User: The target is a DUF503 domain-containing protein from Planctomycetota.

Target sequence: MFTGSARICIHLQGVATLKEKRMIVKSVIGRLKSRFNVSAAEIDRLDNKQMAVLGIAVVSNDRTFTISQLDTILSFIYNDGRFYVGDVKKDVCAFDEF

Starting nanobody, numbered sequentially rather than by an antibody scheme: QVQLVESGGGLVQAGGSLRLSCAASGRTSNIHNMGWFRQAPGKEREFVAVVRWESGSTDYAHSVKGRFTISRDNAKNTVYLQMNSLKPEDTAVYYCAVTIRPSIHVYANYWGQGTQVTVSS

Structure prediction before any mutation:
Amino acid sequence: MFTGSARICIHLQGVATLKEKRMIVKSVIGRLKSRFNVSAAEIDRLDNKQMAVLGIAVVSNDRTFTISQLDTILSFIYNDGRFYVGDVKKDVCAFDEF
Amino acid sequence: QVQLVESGGGLVQAGGSLRLSCAASGRTSNIHNMGWFRQAPGKEREFVAVVRWESGSTDYAHSVKGRFTISRDNAKNTVYLQMNSLKPEDTAVYYCAVTIRPSIHVYANYWGQGTQVTVSS
Repeated sequence: MFTGSARICIHLQGVATLKEKRMIVKSVIGRLKSRFNVSAAEIDRLDNKQMAVLGIAVVSNDRTFTISQLDTILSFIYNDGRFYVGDVKKDVCAFDEF
Repeated sequence: QVQLVESGGGLVQAGGSLRLSCAASGRTSNIHNMGWFRQAPGKEREFVAVVRWESGSTDYAHSVKGRFTISRDNAKNTVYLQMNSLKPEDTAVYYCAVTIRPSIHVYANYWGQGTQVTVSS
């Protein structure tokens, strides 16, 4: 079993209120869950109107596929256009039967 | 590997202007966007401005809109930040950022070392 995870810092552009930030974040998470077999959430900076930290996780039986799927999801986030993608941390872990 | 070199920071009186520049070098094929961030003492790094390399479209933080202008020189892989009507609250270390896209699903982010901007009242 392989798991892929990422921590993605996004910086909101032209956002004036926390409500506006939260609407964008909920939209991004909803679009991710609609298009990908992914677990996604806002995991930090929940009260910051200028930025959010997203967490994503995927699972598969193949390391190369797990890496590719994670990169495809990240590319979708990078192309959204409503925010600047800042720091990204990725990890792929093996969880063997033995 | 991408290196970013910022310049143009300094001390200026409130109401004054500064122009920052940032040149990207190294593996700079397929720049996706370049931009500016800033960090004041005791605060988190915050977004200032971005220019999208392909389209030339720009976005700004609400606090700088109308006062700051981001521009680019594609031939030099260089981005500029024109900062007008500077306020003491604009005092920060300003960081250049670049996102490159070496392949359709691969992105990489790089940061400059920062340049100090100090606005005295």

Expert: Every structure and binding outcome discussed here comes from computational prediction, not measurement.

User: How would the binder mutation I104M change engagement with the target?

Expert: It leaves predicted engagement about the same. Ile104, in the binder's CDR3 loop, hydrogen-bonds through its backbone to target Ser75, whereas Met104 only grazes that residue. Losing the bond appears to cost little. The starting design remains the incumbent, the best so far and the basis for the next trial.

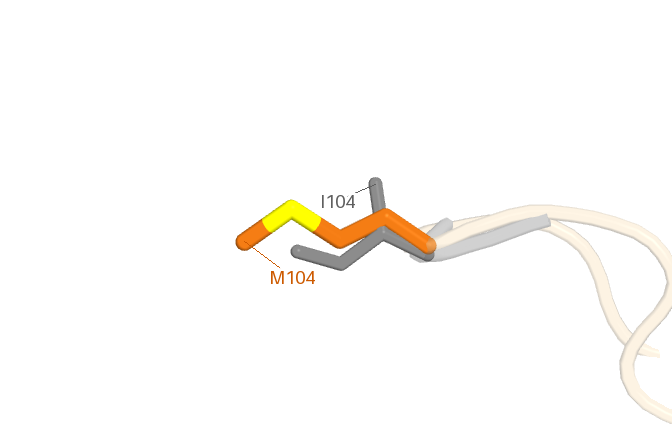
I104M is shown with the old side chain gray and the new one orange; target residues, blue in close-ups, are too distant to be drawn here. Only one of the repeated predictions is pictured each time, with dashes for its possible hydrogen bonds; the discussion ignores those that don't recur across predictions.

User: Does A108E reduce binding to the target?

Expert: No, it increases predicted binding, and this variant becomes the incumbent. Neither alanine nor glutamate at this CDR3 position keeps a steady contact with the target. Elsewhere, binder His62 settles against target Ala16, and the backbone bond from binder Ile104 to target Ser75 disappears. The benefit may be indirect, but these contacts do not clearly explain it.

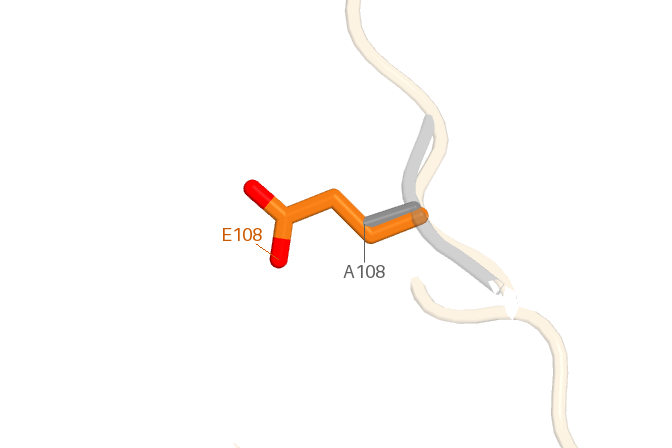
A108E is shown with no target residue near enough to draw.

User: Should I expect R101K to leave binding intact, or change it?

Expert: Expect it to leave binding intact. Arg101 in CDR3 only brushes target Ser75 and Asn79, and lysine keeps the positive charge without any lasting contact. Binder Phe47 gains contact with target His11, while binder Glu44 loses a hydrogen bond to target Asn48. The arginine seems peripheral, and the incumbent stays.

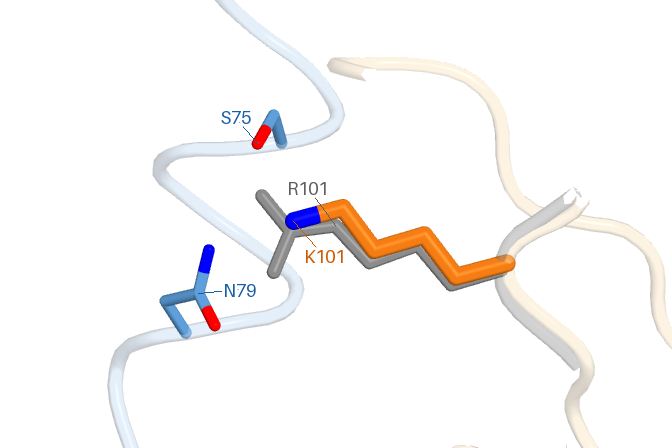
R101K is shown beside target Ser75 and Asn79.

User: How would Y107S change the binder's engagement?

Expert: It greatly weakens predicted engagement. Tyr107 in CDR3 lies against Ser75 and Tyr78 on a target helix and hydrogen-bonds to target Asn79. With serine, the binder cannot be placed confidently, so its new contacts are unknown. Serine keeps a hydroxyl but probably lacks the reach and broad surface that the ring supplies. Tyr107 is kept.

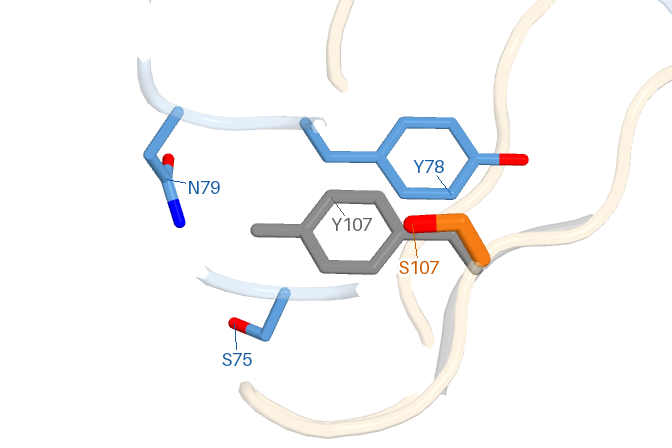
Y107S is overlaid on the earlier design's pose, with target Ser75, Tyr78 and Asn79.

User: Does A97I reduce binding?

Expert: No, predicted binding holds. At the base of CDR3, alanine and the larger isoleucine both merely skim target Tyr84. Changes elsewhere may cancel out: among them, binder His62 and Ile104 gain hydrogen bonds to target Gln13 and Ser75, while binder Glu44 and Arg52 lose theirs to target Asn48 and Gly81. The mutation is not carried forward.

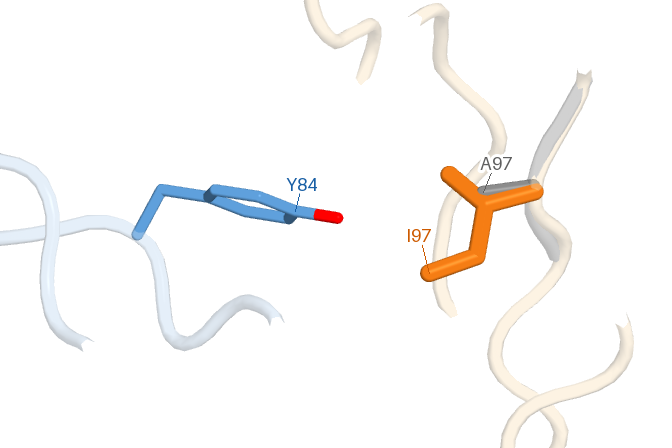
A97I is shown near target Tyr84, with the old binder laid onto the new pose.

User: Should I expect V50L with Y107K to leave binding intact, or change it?

Expert: Expect a large change for the worse. In the incumbent, Val50 in CDR2 rests against target Tyr84, and binder Tyr107 holds the target helix. The double mutant has no reliable bound arrangement. A flexible, charged lysine probably replaces the ring poorly, but this trial cannot separate its effect from that of the larger leucine. Neither is kept.

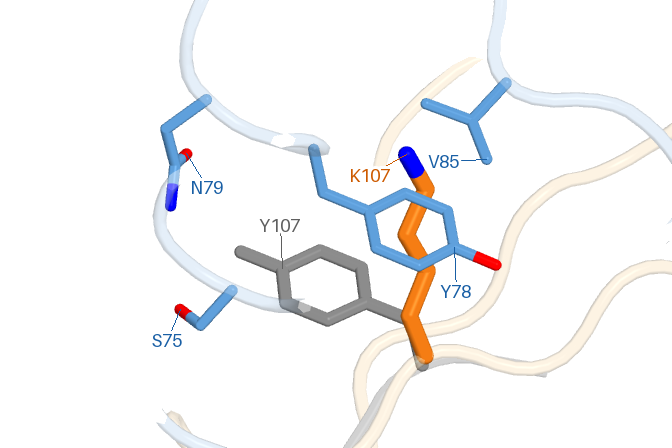
Y107K is overlaid on the earlier design's pose, with target Ser75, Tyr78, Asn79 and Val85.

User: How would R52Y together with Y107L change engagement?

Expert: The pair sharply weakens predicted engagement. Arg52 in CDR2 donates a hydrogen bond to the backbone of target Gly81, which a rigid tyrosine may not reproduce. Leucine at binder position 107 is hydrophobic, but its side chain cannot bond to target Asn79. No trustworthy complex emerges, and either mutation could be responsible. The incumbent stands.

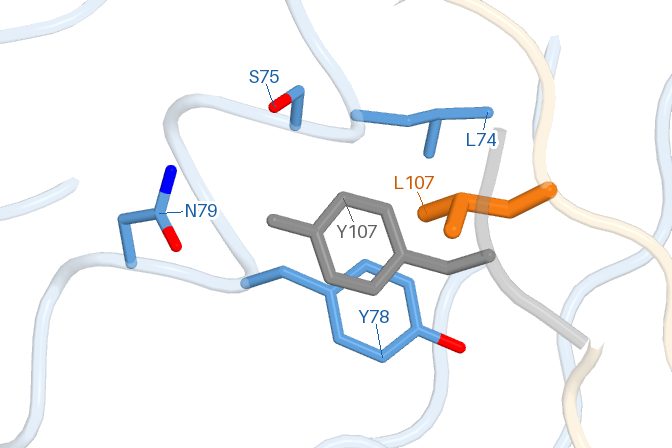
Y107L is shown with target Leu74, Ser75, Tyr78 and Asn79.

User: Does T99D reduce binding to the target?

Expert: Yes, it reduces predicted binding severely. Thr99 in CDR3 links two target tyrosines, nestling against Tyr78 and hydrogen-bonding to Tyr84. The aspartate variant has no dependable placement. It loses threonine's methyl group and brings a charge that is probably costly to shield from water beside those rings. Thr99 stays.

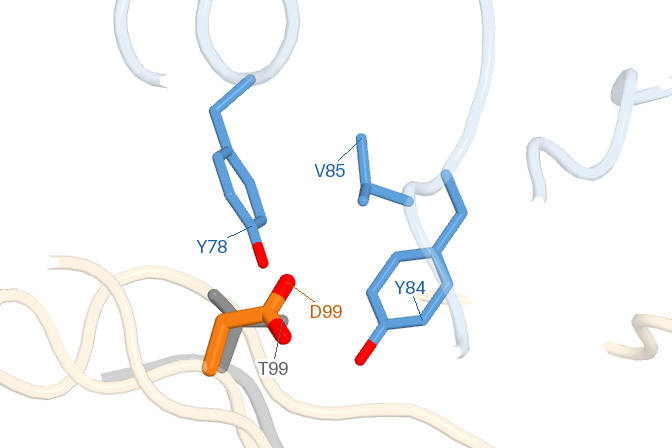
T99D is shown with target Tyr78, Tyr84 and Val85.

User: Should I expect V106Y to preserve binding, or change it?

Expert: Expect a change, much for the worse. Val106 in CDR3 hardly reaches target Asp71, while tyrosine makes fuller contact. Binder Phe47 and Trp111 also gain packing. However, binder Arg52 and Tyr60 lose hydrogen bonds to the backbone of target Gly81 and Gly14, and binder His62 leaves target Ala16. The bulky ring may shift the binder at the expense of those loop contacts. It is not adopted.

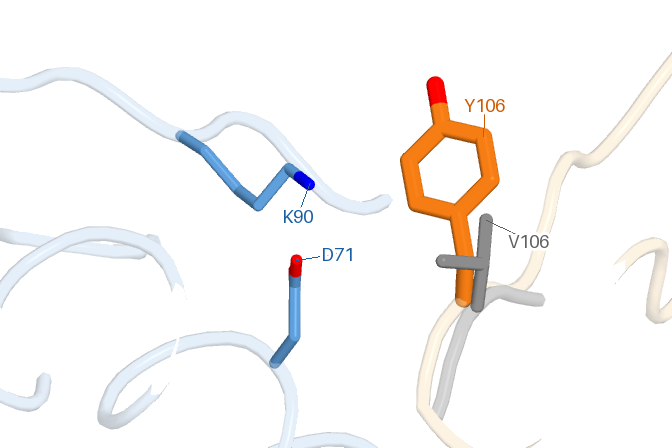
V106Y is shown with target Asp71 and Lys90.

User: How would T99N change engagement with the target?

Expert: It greatly weakens predicted engagement. Where binder Thr99 meets target Tyr78 and Tyr84, asparagine yields no convincing complex to inspect. Since this neutral residue fails as aspartate does, charge alone cannot explain both results. The site more likely depends on threonine's compact, branched shape and the position of its hydroxyl. The incumbent is unchanged.

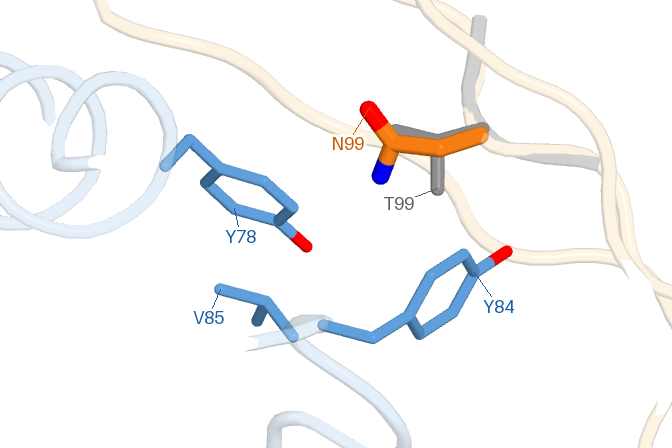
T99N is overlaid on the earlier design's pose, with target Tyr78, Tyr84 and Val85.

User: Does N33M reduce binding?

Expert: Yes, it reduces predicted binding. Asn33 in CDR1 touches target Tyr84 only lightly in the incumbent, and methionine presses more fully against it. Yet binder Phe47 loses its own contact with that ring, and binder His105 parts from target Asp71. The longer side chain may disturb more useful packing than it adds, so Asn33 is retained.

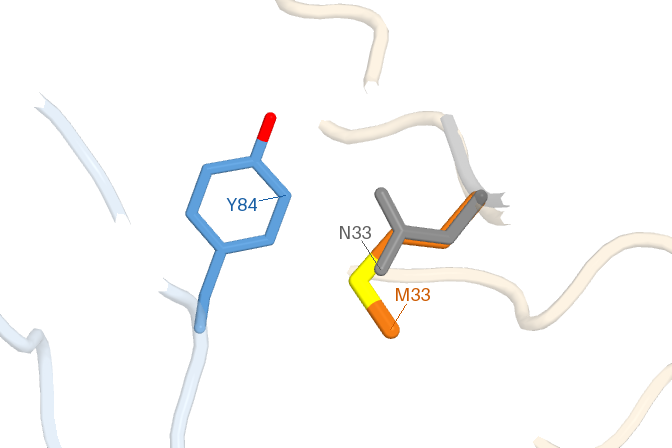
N33M is shown beside target Tyr84.

User: Should I expect Y107E to leave binding intact, or change it?

Expert: Expect it to make binding far worse. Binder Tyr107 covers target Ser75 and Tyr78 and bonds to target Asn79, whereas the glutamate variant finds no credible position on the target. Glutamate can accept hydrogen bonds, but it puts a flexible, negatively charged group where a flat ring was. Together with the serine result, this suggests that polarity alone cannot stand in for tyrosine. The incumbent stays.

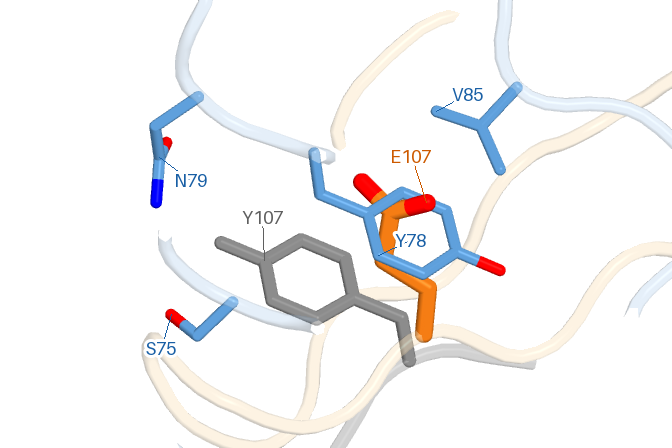
Y107E is overlaid on the earlier design's pose, with target Ser75, Tyr78, Asn79 and Val85.

User: How would V50Y change the binder's engagement?

Expert: It weakens predicted engagement. Tyrosine keeps valine's contact with target Tyr84 and adds one with target Gln13, while binder Phe47 picks up target His11. But binder Glu44, Tyr60 and His62 lose their respective interactions with target Asn48, Gly14 and Ala16. Extra bulk in CDR2 may keep the framework from seating against these target loops. Val50 stays.

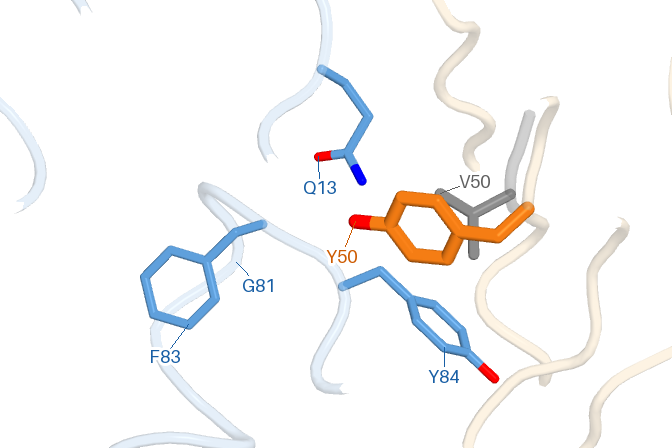
V50Y is shown with target Gln13, Gly81, Phe83 and Tyr84.

User: Does H32F reduce binding to the target?

Expert: No, it increases predicted binding. His32 in CDR1 makes only glancing contact with target Tyr78 and Asn79, while phenylalanine sits against Tyr78. Its larger, nonpolar ring is probably a better partner for that aromatic surface. Binder His105 also gains packing and a hydrogen bond with target Ser75, and binder Phe47 meets target His11, although binder Glu44 loses its bond to target Asn48. This variant becomes the incumbent, carrying H32F alongside A108E.

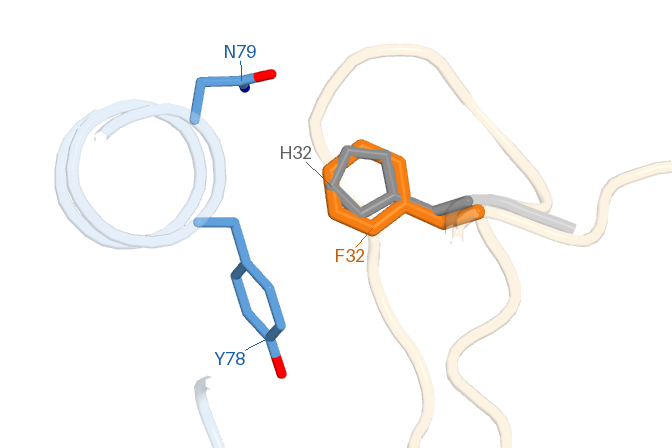
H32F is shown with target Tyr78 and Asn79.

User: Should I expect I104P with V106I to leave binding intact, or change it?

Expert: Expect a change for the better. Proline at binder position 104 only grazes target Ser75, as isoleucine does in the incumbent. Binder Ile106, one carbon larger than valine, turns a faint touch on target Asp71 into close contact, without the losses elsewhere seen with tyrosine. It may fill a small gap, and proline may stiffen CDR3 in a useful shape, but neither mutation is tested alone, so the credit belongs to the pair. Both join the incumbent.

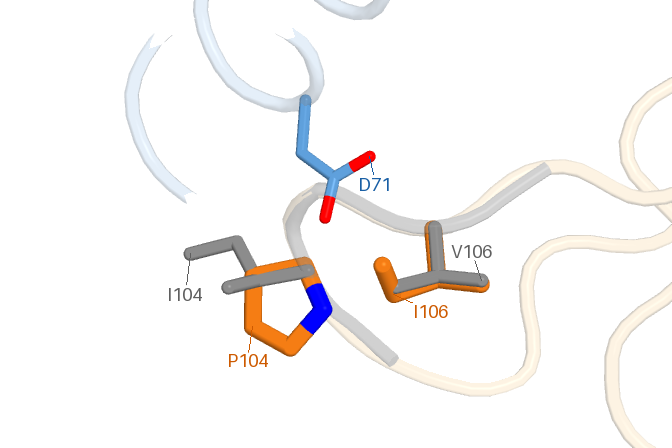
V106I and I104P are shown with target Asp71.

User: How would F32M together with Y107F change engagement?

Expert: The pair greatly weakens predicted engagement. In the incumbent, binder Phe32 and Tyr107 both lean on target Tyr78, and Tyr107 also contacts target Ser75 and bonds to target Asn79. With both mutations, the binder's placement becomes uncertain. Methionine removes the ring at position 32, while phenylalanine keeps the ring at 107 but lacks the hydroxyl. Either loss, or both, could account for the result. Neither mutation is kept.

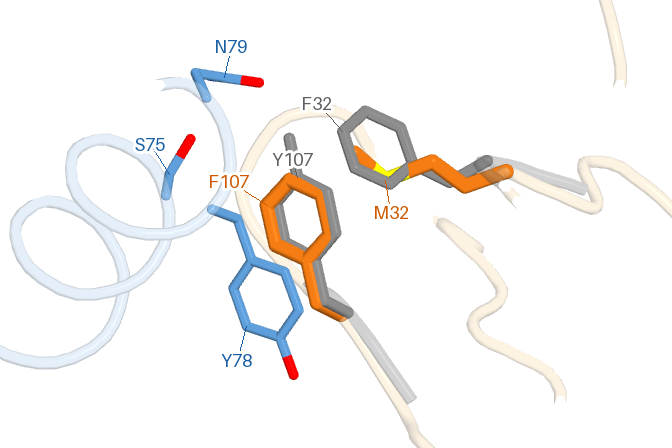
Y107F and F32M are shown with target Ser75, Tyr78 and Asn79.

User: Which design is best overall?

Expert: It is the incumbent carrying H32F, I104P, V106I and A108E. It is predicted to bind far better than the starting nanobody, and its interface is modelled with confidence.

Final sequence: QVQLVESGGGLVQAGGSLRLSCAASGRTSNIFNMGWFRQAPGKEREFVAVVRWESGSTDYAHSVKGRFTISRDNAKNTVYLQMNSLKPEDTAVYYCAVTIRPSPHIYENYWGQGTQVTVSS

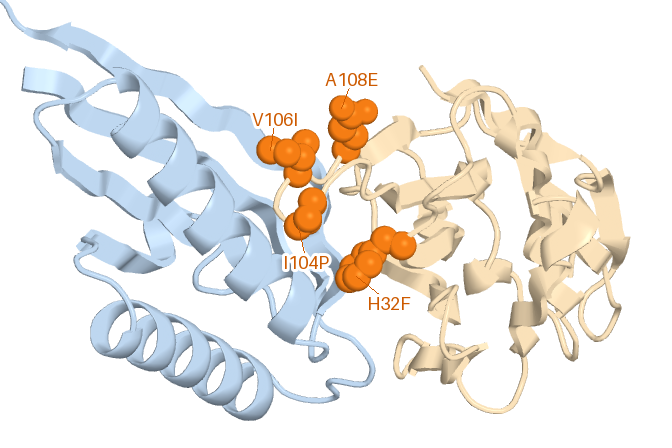
The whole final complex is shown with the target pale blue, the binder pale orange and the side chains that differ from the start as orange spheres.

User: What does this target want from a binder?

Expert: The predictions favor a binder built around target Tyr78 and Tyr84. On the helix bearing Tyr78, they favor a tyrosine at binder position 107, offering both a ring and a bond to target Asn79, and a nonpolar aromatic ring at 32. A compact threonine at 99 bridges the two target tyrosines. Beside target Tyr84, the modest binder residues Asn33 and Val50 fare better than the larger replacements tried.

The modelled interface also uses binder Phe37 and Phe47 against target His11 and Tyr84, a salt bridge from binder Glu44 to target Arg45, and hydrogen bonds from binder Arg52, Tyr60, Asn109 and Trp111, though no trial isolates their value. In CDR3, the predictions favor Pro104 and Ile106 as a pair, and Glu108 for reasons the contacts leave unclear.

They argue against small or charged replacements at binder position 107, aspartate or asparagine at 99, methionine at 33, and a bulky tyrosine at 50 or 106. Added local contact appears to help only when the rest of the binder stays seated.